Side-chain replacements in a nanobody directed at a DUF3303 domain-containing protein

Target, the DUF3303 domain-containing protein: MPKFLLKWKVNPQMMPTNPEECMKLLQSMNEEAKSLLDSGLILDWGEYCDGSGGYTTCEGDDITELHASLIKWWPYVEFDAKPVLTIDQVIRSTGAVAEMKSK

Starting nanobody: QVQLVEYGGGSVQAGGYLRLSCVASGSTPRIYEMGWYRQAPGKERELVASITVGGITNYADSVKGRFTISRDNAKNTVYLQMNSLKPEDTAVYYCAAELFFEPIRYYWGQGTQVTVSS

Computed backbone of the complex, before any changes:
């Protein structure tokens, strides 16, 4: 199943202006992320130390479904999504290319 | 791919109770949300209750305080406790599941009949 690196950023213009309300919303998002990580639905999760955004890694095999999953958060959360390879996949790919060049 | 099988439907008098269960098989580690929908004759299918992997629930207004959804992640099973049943709760009840990162495709059970007589 393809693996993706998702970089996320909460759109600050869409956050509540009340600091207490904003903090409660962020806590709710953190609880959801913890739940997804503990259940194994996401593989890894991190926030940049300055709080400006973060990342998650996950698996999915339907790009249309992935797109729908990400845009349903617009305009509150923005995503950059990239498919990624494991080290074994990179070794297989580069090995195949090396074989092609030896011909 | 997920298969859903409902259990616990039947006939009961108004004021009674039933407990539905739905067992999922297949790609069950991918399930994000499970829930119950119902369809009465001549009406559209409507959400009754849903629960996420994190335990967040949602209920239709018509069942709040009477119905309770719960989930056993280890058994891949969702339950609907239906109390204080009314004749207007009569419908075919369908189990549904949404897989993580698959919000467009829903998986459905075959449905179980619930009949509440006055």
């Amino acid at each position: 199943m393809p693996k993706f690196l998702l970089k996320w950023k909460v759109n600050p213009q869409m956050m509540p202006t009340n600091p207490e309300e904003c903090m409660k919303l962020l806590q709710s998002m953190n609880e959801e992320a913890k739940s997804l990580l503990d259940s194994g639905l996401i593989l890894d999760w991190g926030e940049y130390c300055d709080g400006s955004g973060g990342y998650t890694t996950c698996e999915g095999d339907d790009i249309t479904e992935l797109h729908a999953s990400l845009i349903k958060w617009w305009p509150y959360v923005e995503f950059d999504a990239k498919p990624v390879l494991t080290i074994d996949q990179v070794i297989r790919s580069t090995g195949a290319v090396a074989e092609m060049k030896s011909k | 791919q997920v298969q859903l099988v409902e259990y616990g439907g039947g006939s009961v008098q108004a004021g009674g109770y039933l407990r539905l269960s739905c067992v999922a098989s297949g790609s069950t580690p991918r399930i994000y949300e499970m829930g119950w929908y119902r369809q009465a004759p001549g009406k559209e299918r409507e959400l009754v209750a849903s629960i996420t992997v994190g335990g967040i629930t949602n209920y239709a207004d018509s069942v709040k305080g009477r119905f309770t959804i719960s989930r056993d992640n280890a058994k891949n099973t969702v339950y609907l406790q239906m109390n204080s049943l009314k004749p207007e709760d009569t419908a075919v009840y369908y189990c549904a599941a949404e897989l993580f990162f698959e919000p467009i495709r829903y998986y459905w059970g075959q449905g179980t009949q619930v009949t509440v007589s006055s």

The site on the target was largely helical. It combined nonpolar residues (Leu36, Leu41, Ile42, Cys58, Leu66, Ala68) with acidic ones (Glu32, Asp61, Glu65) and the basic Lys72. The nanobody's CDR1 and CDR2 loops lay around target Glu32 to Leu41, while CDR3 reached from that patch to the helix carrying target Glu65. Numbering is sequential along each chain and follows no antibody scheme.

All structures and outcomes here were computed by a structure prediction model, and none was measured at the bench. Each variant was built from and compared with the baseline, the best design up to that point.

(1) Ile104Met replaced a CDR3 residue that rested against target Thr64, Glu65 and Ala68 and hydrogen-bonded to Glu65 through its backbone. Predicted affinity was far lower, and the starting design remained the baseline. The model could not place the variant reliably. In this setting, a flexible methionine may have steadied the loop less well than the branched isoleucine.

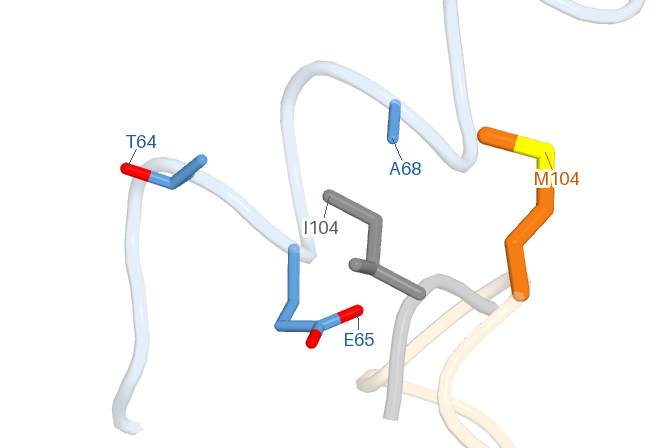
Ile104Met overlaid on the baseline pose near target Thr64, Glu65 and Ala68, with the old side chain gray, the new one orange and target residues blue. Here and below, any dashes link polar atoms that lie close in one sampled model; the discussion ignores those that don't recur across predictions.

(2) Phe101Leu shortened a CDR3 side chain touching target Leu6, Cys58, Leu66 and Ser69, and Ile104Gly removed the one beside target Thr64, Glu65 and Ala68. The variant was much less likely to bind, by the model, and was discarded. No dependable pose emerged, perhaps because nonpolar surface was lost at both positions together.

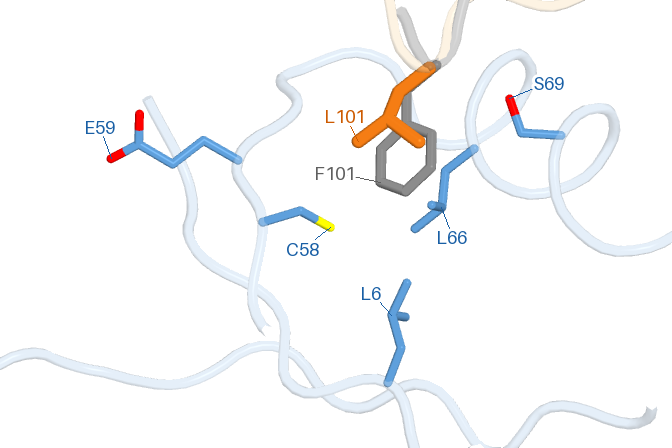
Phe101Leu overlaid on the baseline pose near target Leu6, Cys58, Leu66 and Ser69.

(3) Phe101Leu and Ile104Met, at the positions just described, were combined with Glu102Lys. Binder Glu102 had lain against target Glu65, close to the like-charged Asp61. The combination was predicted to boost binding and became the baseline. Lys102 formed a salt bridge with target Asp61 while still touching Glu65, Leu101 retained target Cys58 and Leu66, and Met104 kept the isoleucine's contacts. Binder Arg105 lost its backbone hydrogen bond to target Glu65. Turning repulsion into attraction was a plausible source of the gain, although Glu102Lys was never tested alone. The effect of Met104 evidently depended on its neighbors.

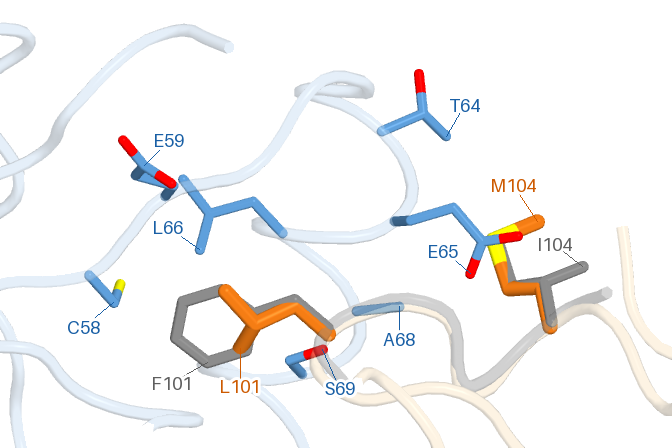
Phe101Leu and Ile104Met near target Cys58, Thr64, Glu65, Leu66 and Ala68.

(4) Tyr32Val in CDR1 accompanied Thr52Asn and Gly54Ile in CDR2. The tyrosine had hydrogen-bonded to target Glu32 and leaned on both it and Leu36. Thr52 had only grazed target Glu32, and Gly54 had grazed Glu32 and Ser35. Predicted affinity fell sharply, so the baseline was kept. The complex was too uncertain to interpret, though loss of the ring and crowding at position 54 were both possible causes.

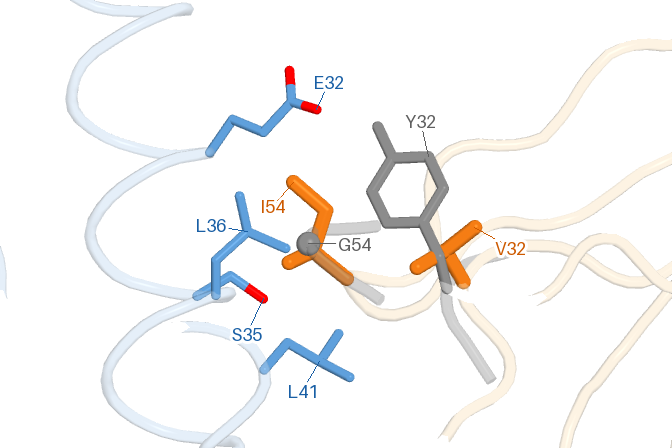
Tyr32Val and Gly54Ile near target Glu32, Ser35 and Leu36.

(5) Arg30Tyr, Glu98Gly and Phe100Glu came next. Arg30 had hydrogen-bonded to the backbone of target Glu59, Glu98 had brushed target Lys72, and Phe100 had covered target Leu36, Leu41 and Ile42. The set was predicted to diminish binding greatly and was dropped. No reliable arrangement was found. A carboxylate would be costly to bury in that nonpolar patch, but its share of the loss was not isolated.

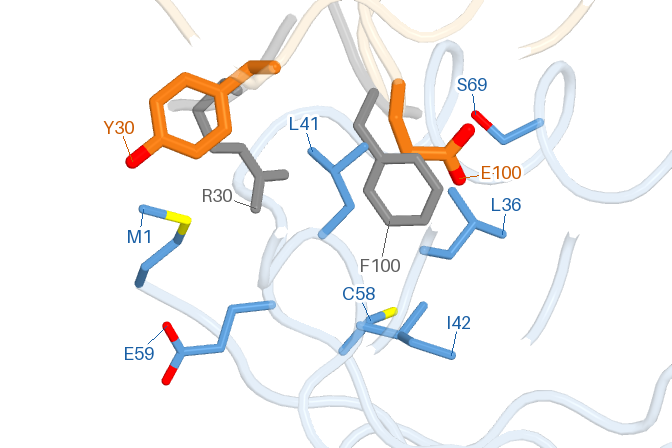
Phe100Glu and Arg30Tyr near target Leu36, Leu41, Ile42 and Glu59.

(6) Phe100Ile altered the same contact with target Leu36, Leu41 and Ile42, while Arg105Tyr replaced a residue only marginally touching target Glu65. By the model, this variant was far less likely to bind, and the baseline stood. Its placement was uncertain. Isoleucine may have lacked the ring's breadth, or the loss of a positive charge near the acidic helix may have mattered.

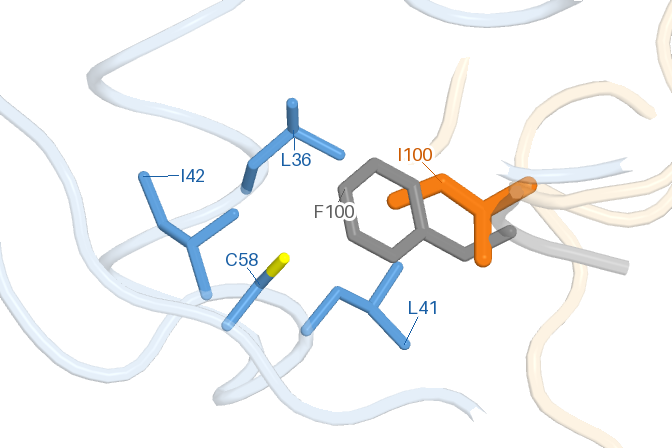
Phe100Ile near target Leu36, Leu41 and Ile42.

(7) Ile56Leu changed a CDR2 residue lying against target Glu32, and Leu101Asn put a polar group where leucine had met target Cys58 and Leu66. Predicted affinity was lower, and neither replacement was retained. Leu56 kept its contact, whereas Asn101 exchanged the nonpolar packing for a hydrogen bond to target Ser69. Binder Arg30 moved from target Glu59 to Leu41, and the Gly54 backbone bonded to target Glu32. The new hydrogen bonds probably did not repay the lost packing.

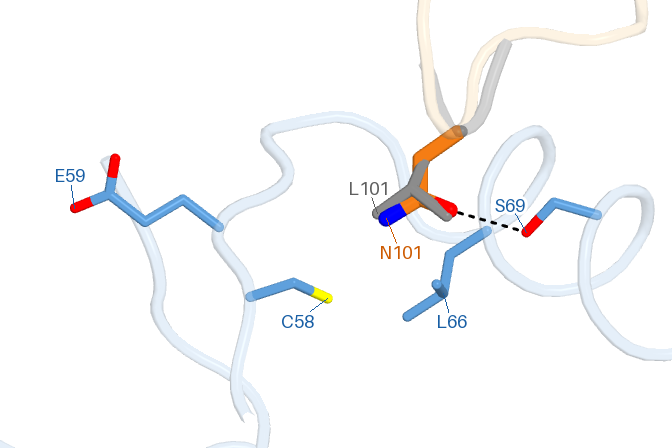
Leu101Asn near target Cys58, Leu66 and Ser69.

(8) Gly54Ile was tested alone, at the CDR2 position that skimmed target Glu32 and Ser35. It was predicted to diminish binding severely and was rejected. The model found no convincing pose. Despite its faint contacts, glycine may have been needed to let the loop turn or approach the helix closely.

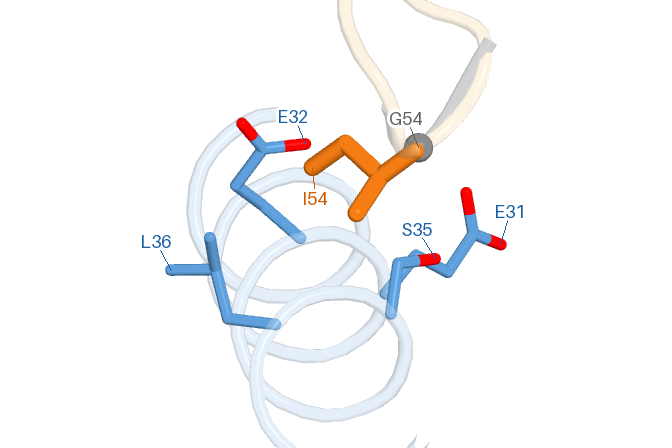
Gly54Ile overlaid on the baseline pose near target Glu32 and Ser35.

(9) Arg30Leu, Phe100Ser and Met104Gly replaced, respectively, the residue bonded to the target Glu59 backbone, the ring over target Leu36, Leu41 and Ile42, and the side chain beside target Thr64, Glu65 and Ala68. Predicted affinity was much lower, leaving the baseline unchanged. No trustworthy complex resulted, plausibly because so much contact surface had been stripped away.

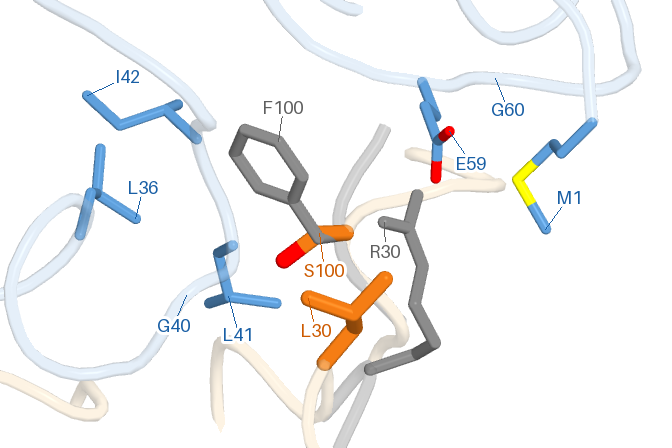
Phe100Ser and Arg30Leu overlaid on the baseline pose near target Leu36, Leu41, Ile42 and Glu59.

(10) Gly54Asp added a charge at the position bordering target Glu32 and Ser35, and Leu101Pro replaced the residue against target Cys58 and Leu66. The model rated the variant far less likely to bind, and it was set aside. Its pose was unresolved. Aspartate could have been repelled by target Glu32, and proline could have distorted CDR3.

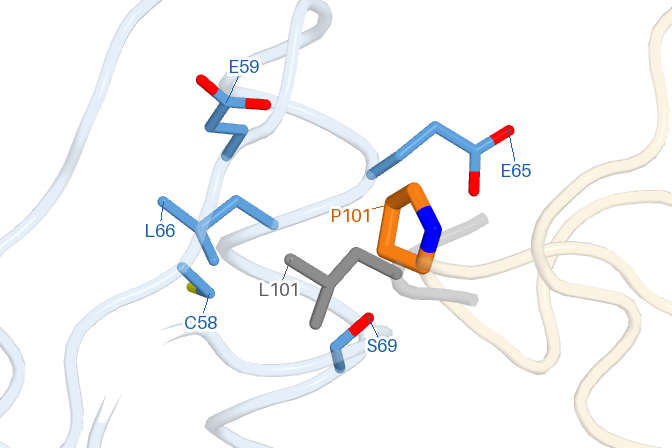
Leu101Pro overlaid on the baseline pose near target Cys58 and Leu66.

(11) Val53Ile slightly enlarged a CDR2 side chain that touched target Leu41. Predicted affinity was higher, and this variant became the baseline. Ile53 now lay against target Ser35 and Leu36. Binder Thr52 settled against target Glu32, the Gly54 backbone hydrogen-bonded to that glutamate, and Arg30 traded its bond to target Glu59 for contact with Leu41. The extra carbon apparently seated CDR2 better along the helix.

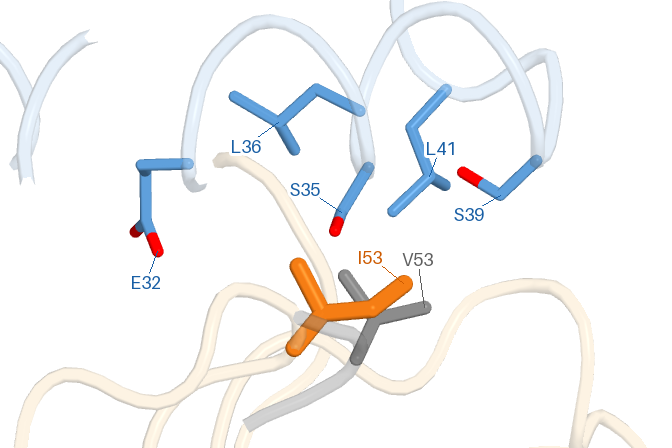
Val53Ile near target Glu32, Ser35, Leu36 and Leu41.

(12) Pro29Lys replaced a CDR1 residue at the fringe of target Leu41, and Glu98Ser removed a carboxylate that by now formed a salt bridge with target Lys72. The pair was predicted to boost binding and was carried forward. Lys29 stayed peripheral and Ser98 made no lasting contact, but binder Glu33 took over the bridge to target Lys72. That pairing may have been more favorable, though the contacts did not clearly explain the gain or assign it to either replacement.

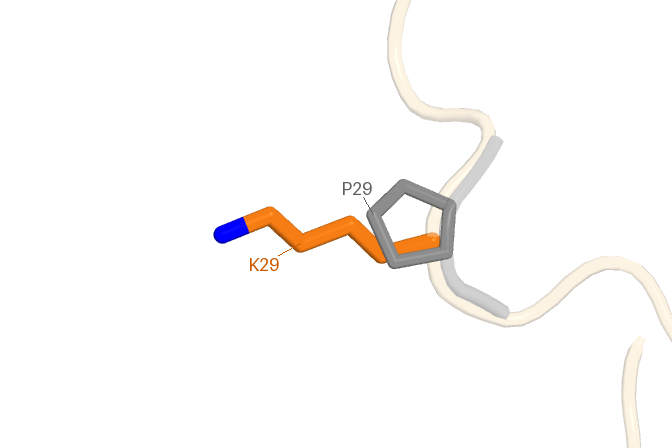
Pro29Lys, with no target residue near enough to be drawn.

(13) Gly54Asn, Leu101Phe and Met104Tyr enlarged three residues. Gly54 had bonded through its backbone to target Glu32, Leu101 had met target Cys58 and Leu66, and Met104 had adjoined target Thr64, Glu65 and Ala68. Predicted affinity dropped steeply, and the baseline was retained. The variant could not be docked with confidence. Crowding was a possible cause, consistent with the earlier loss on enlarging Gly54.

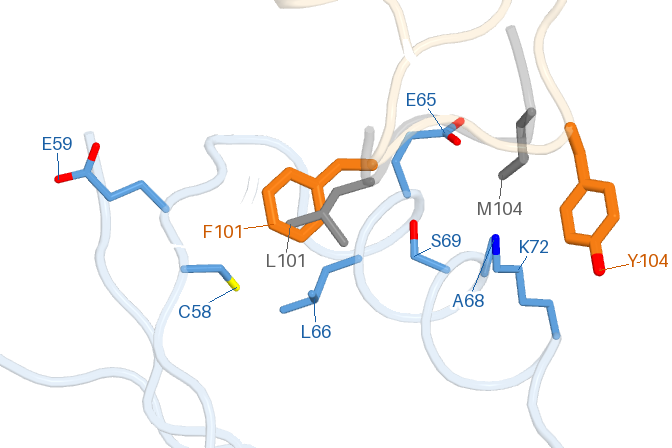
Leu101Phe and Met104Tyr near target Cys58, Glu65, Leu66 and Ala68.

(14) Thr52His and Gly55Asn were combined with Leu101Arg. Thr52 had been hydrogen-bonded to target Glu32, Gly55 had scarcely reached that glutamate, and Leu101 had contacted target Cys58 and Leu66. The variant was much less likely to bind, by the model, and was not kept. It had no well-defined pose. A charge at the nonpolar contact and added bulk in CDR2 could each have contributed.

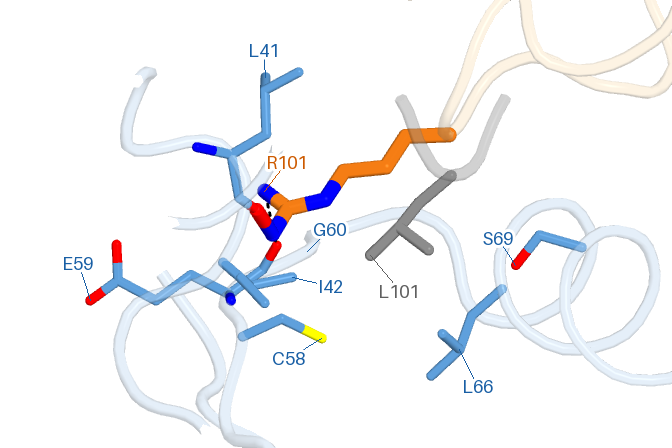
Leu101Arg near target Cys58, Leu66 and Ser69.

(15) Tyr32Phe removed only the hydroxyl from a residue that hydrogen-bonded to target Glu32 and lay against Glu32 and Leu36. Predicted affinity was about the same, and the baseline kept its tyrosine. Phe32 preserved the packing without the hydrogen bond, suggesting that the hydroxyl added little.

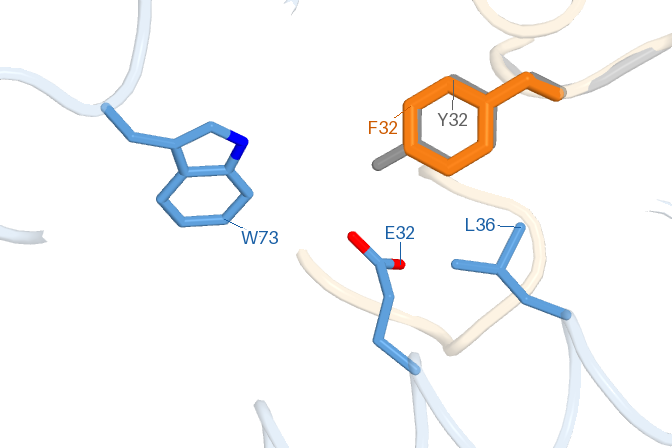
Tyr32Phe near target Glu32, Leu36 and Trp73.

(16) Tyr32Phe was repeated with Ile53Pro and Lys102Gln. Ile53 had rested on target Ser35 and Leu36, while Lys102 had bridged to target Asp61 and touched Glu65. Together they were predicted to diminish binding greatly and were discarded. Phe32 kept its packing, but Pro53 made only a backbone hydrogen bond to target Ser35. Gln102 still touched target Glu65 but lost the salt bridge, and the bridge from binder Glu33 to target Lys72 also disappeared. Since Tyr32Phe alone had been neutral, the other two replacements were the likelier causes.

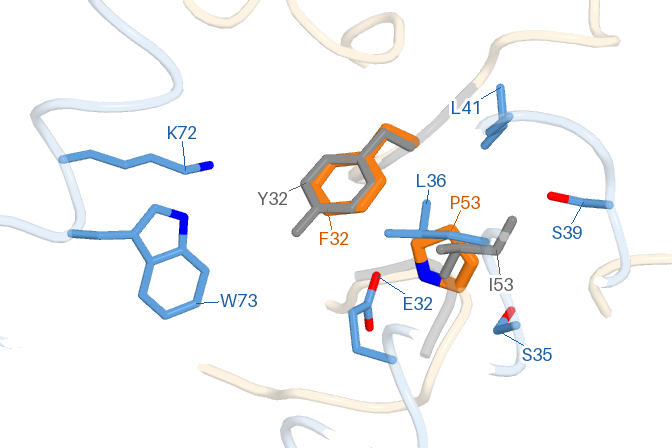
Tyr32Phe and Ile53Pro near target Glu32, Ser35 and Leu36.

(17) Ile31Ser, at a CDR1 position just reaching target Leu41, joined Phe100Leu and Leu101Arg, at the residues covering target Leu36, Leu41 and Ile42 and target Cys58 and Leu66, respectively. Predicted affinity was far lower, so the baseline held. No credible pose was obtained, perhaps because both adjacent nonpolar contacts of CDR3 were disturbed.

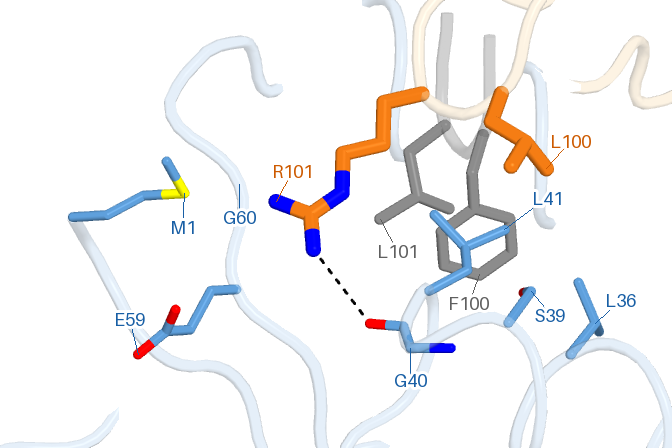
Leu101Arg and Phe100Leu near target Leu36, Leu41 and Glu59.

(18) Leu101Phe restored the original ring at the contact with target Cys58 and Leu66, and Arg105Pro replaced a residue in faint contact with target Glu65. By the model, the variant was far less likely to bind, and it was rejected. Its placement was unreliable. Phenylalanine had been accommodated in the starting design, so proline may have bent CDR3 unfavorably, or the ring may no longer have suited the altered loop.

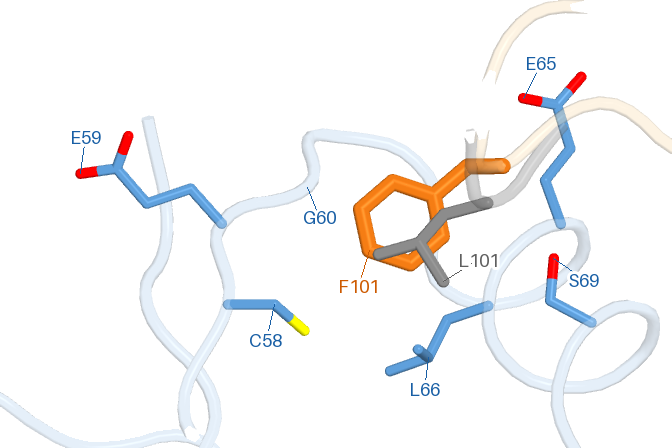
Leu101Phe near target Cys58, Leu66 and Ser69.

The best design overall was variant 12, carrying Pro29Lys, Val53Ile, Glu98Ser, Phe101Leu, Glu102Lys and Ile104Met. Its predicted affinity was far higher than that of the starting design, although its interface was modelled with only moderate confidence.

Final nanobody: QVQLVEYGGGSVQAGGYLRLSCVASGSTKRIYEMGWYRQAPGKERELVASITIGGITNYADSVKGRFTISRDNAKNTVYLQMNSLKPEDTAVYYCAASLFLKPMRYYWGQGTQVTVSS

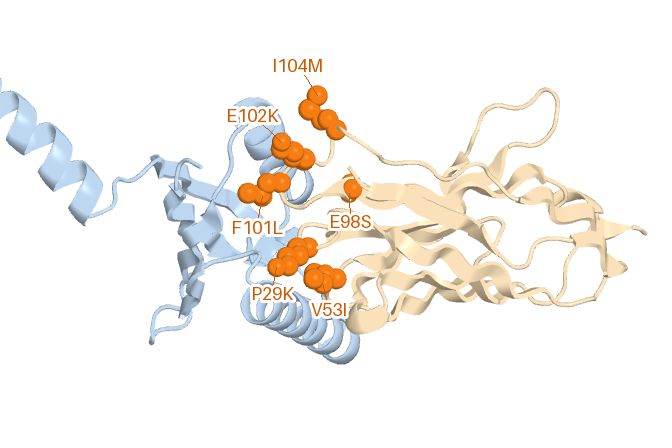
The whole final complex, with the target pale blue, the binder pale orange and side chains that differ from the start shown as orange spheres.

The predictions favored a nonpolar center flanked by complementary charges. In CDR3, binder Phe100 covered target Leu36, Leu41 and Ile42, Leu101 met target Cys58 and Leu66, and Pro103 and Met104 lay along the helix around target Glu65 and Ala68. Methionine was favored only alongside Leu101 and Lys102. A positive side chain at binder position 102 suited target Asp61, and an acidic one, Glu33, paired with target Lys72. Around target Glu32 to Leu36, the model favored isoleucine at binder position 53 and glycine at 54, with Thr52 hydrogen-bonded to the glutamate, and it accepted either tyrosine or phenylalanine at 32.

The clearest change to avoid was bulk at binder position 54. Predicted binding also fell whenever Phe100 or Arg105 was replaced, position 101 became polar or charged, position 104 became glycine, or proline was introduced at 53, 101 or 105. Those replacements always came with others, so their individual costs remained inferences.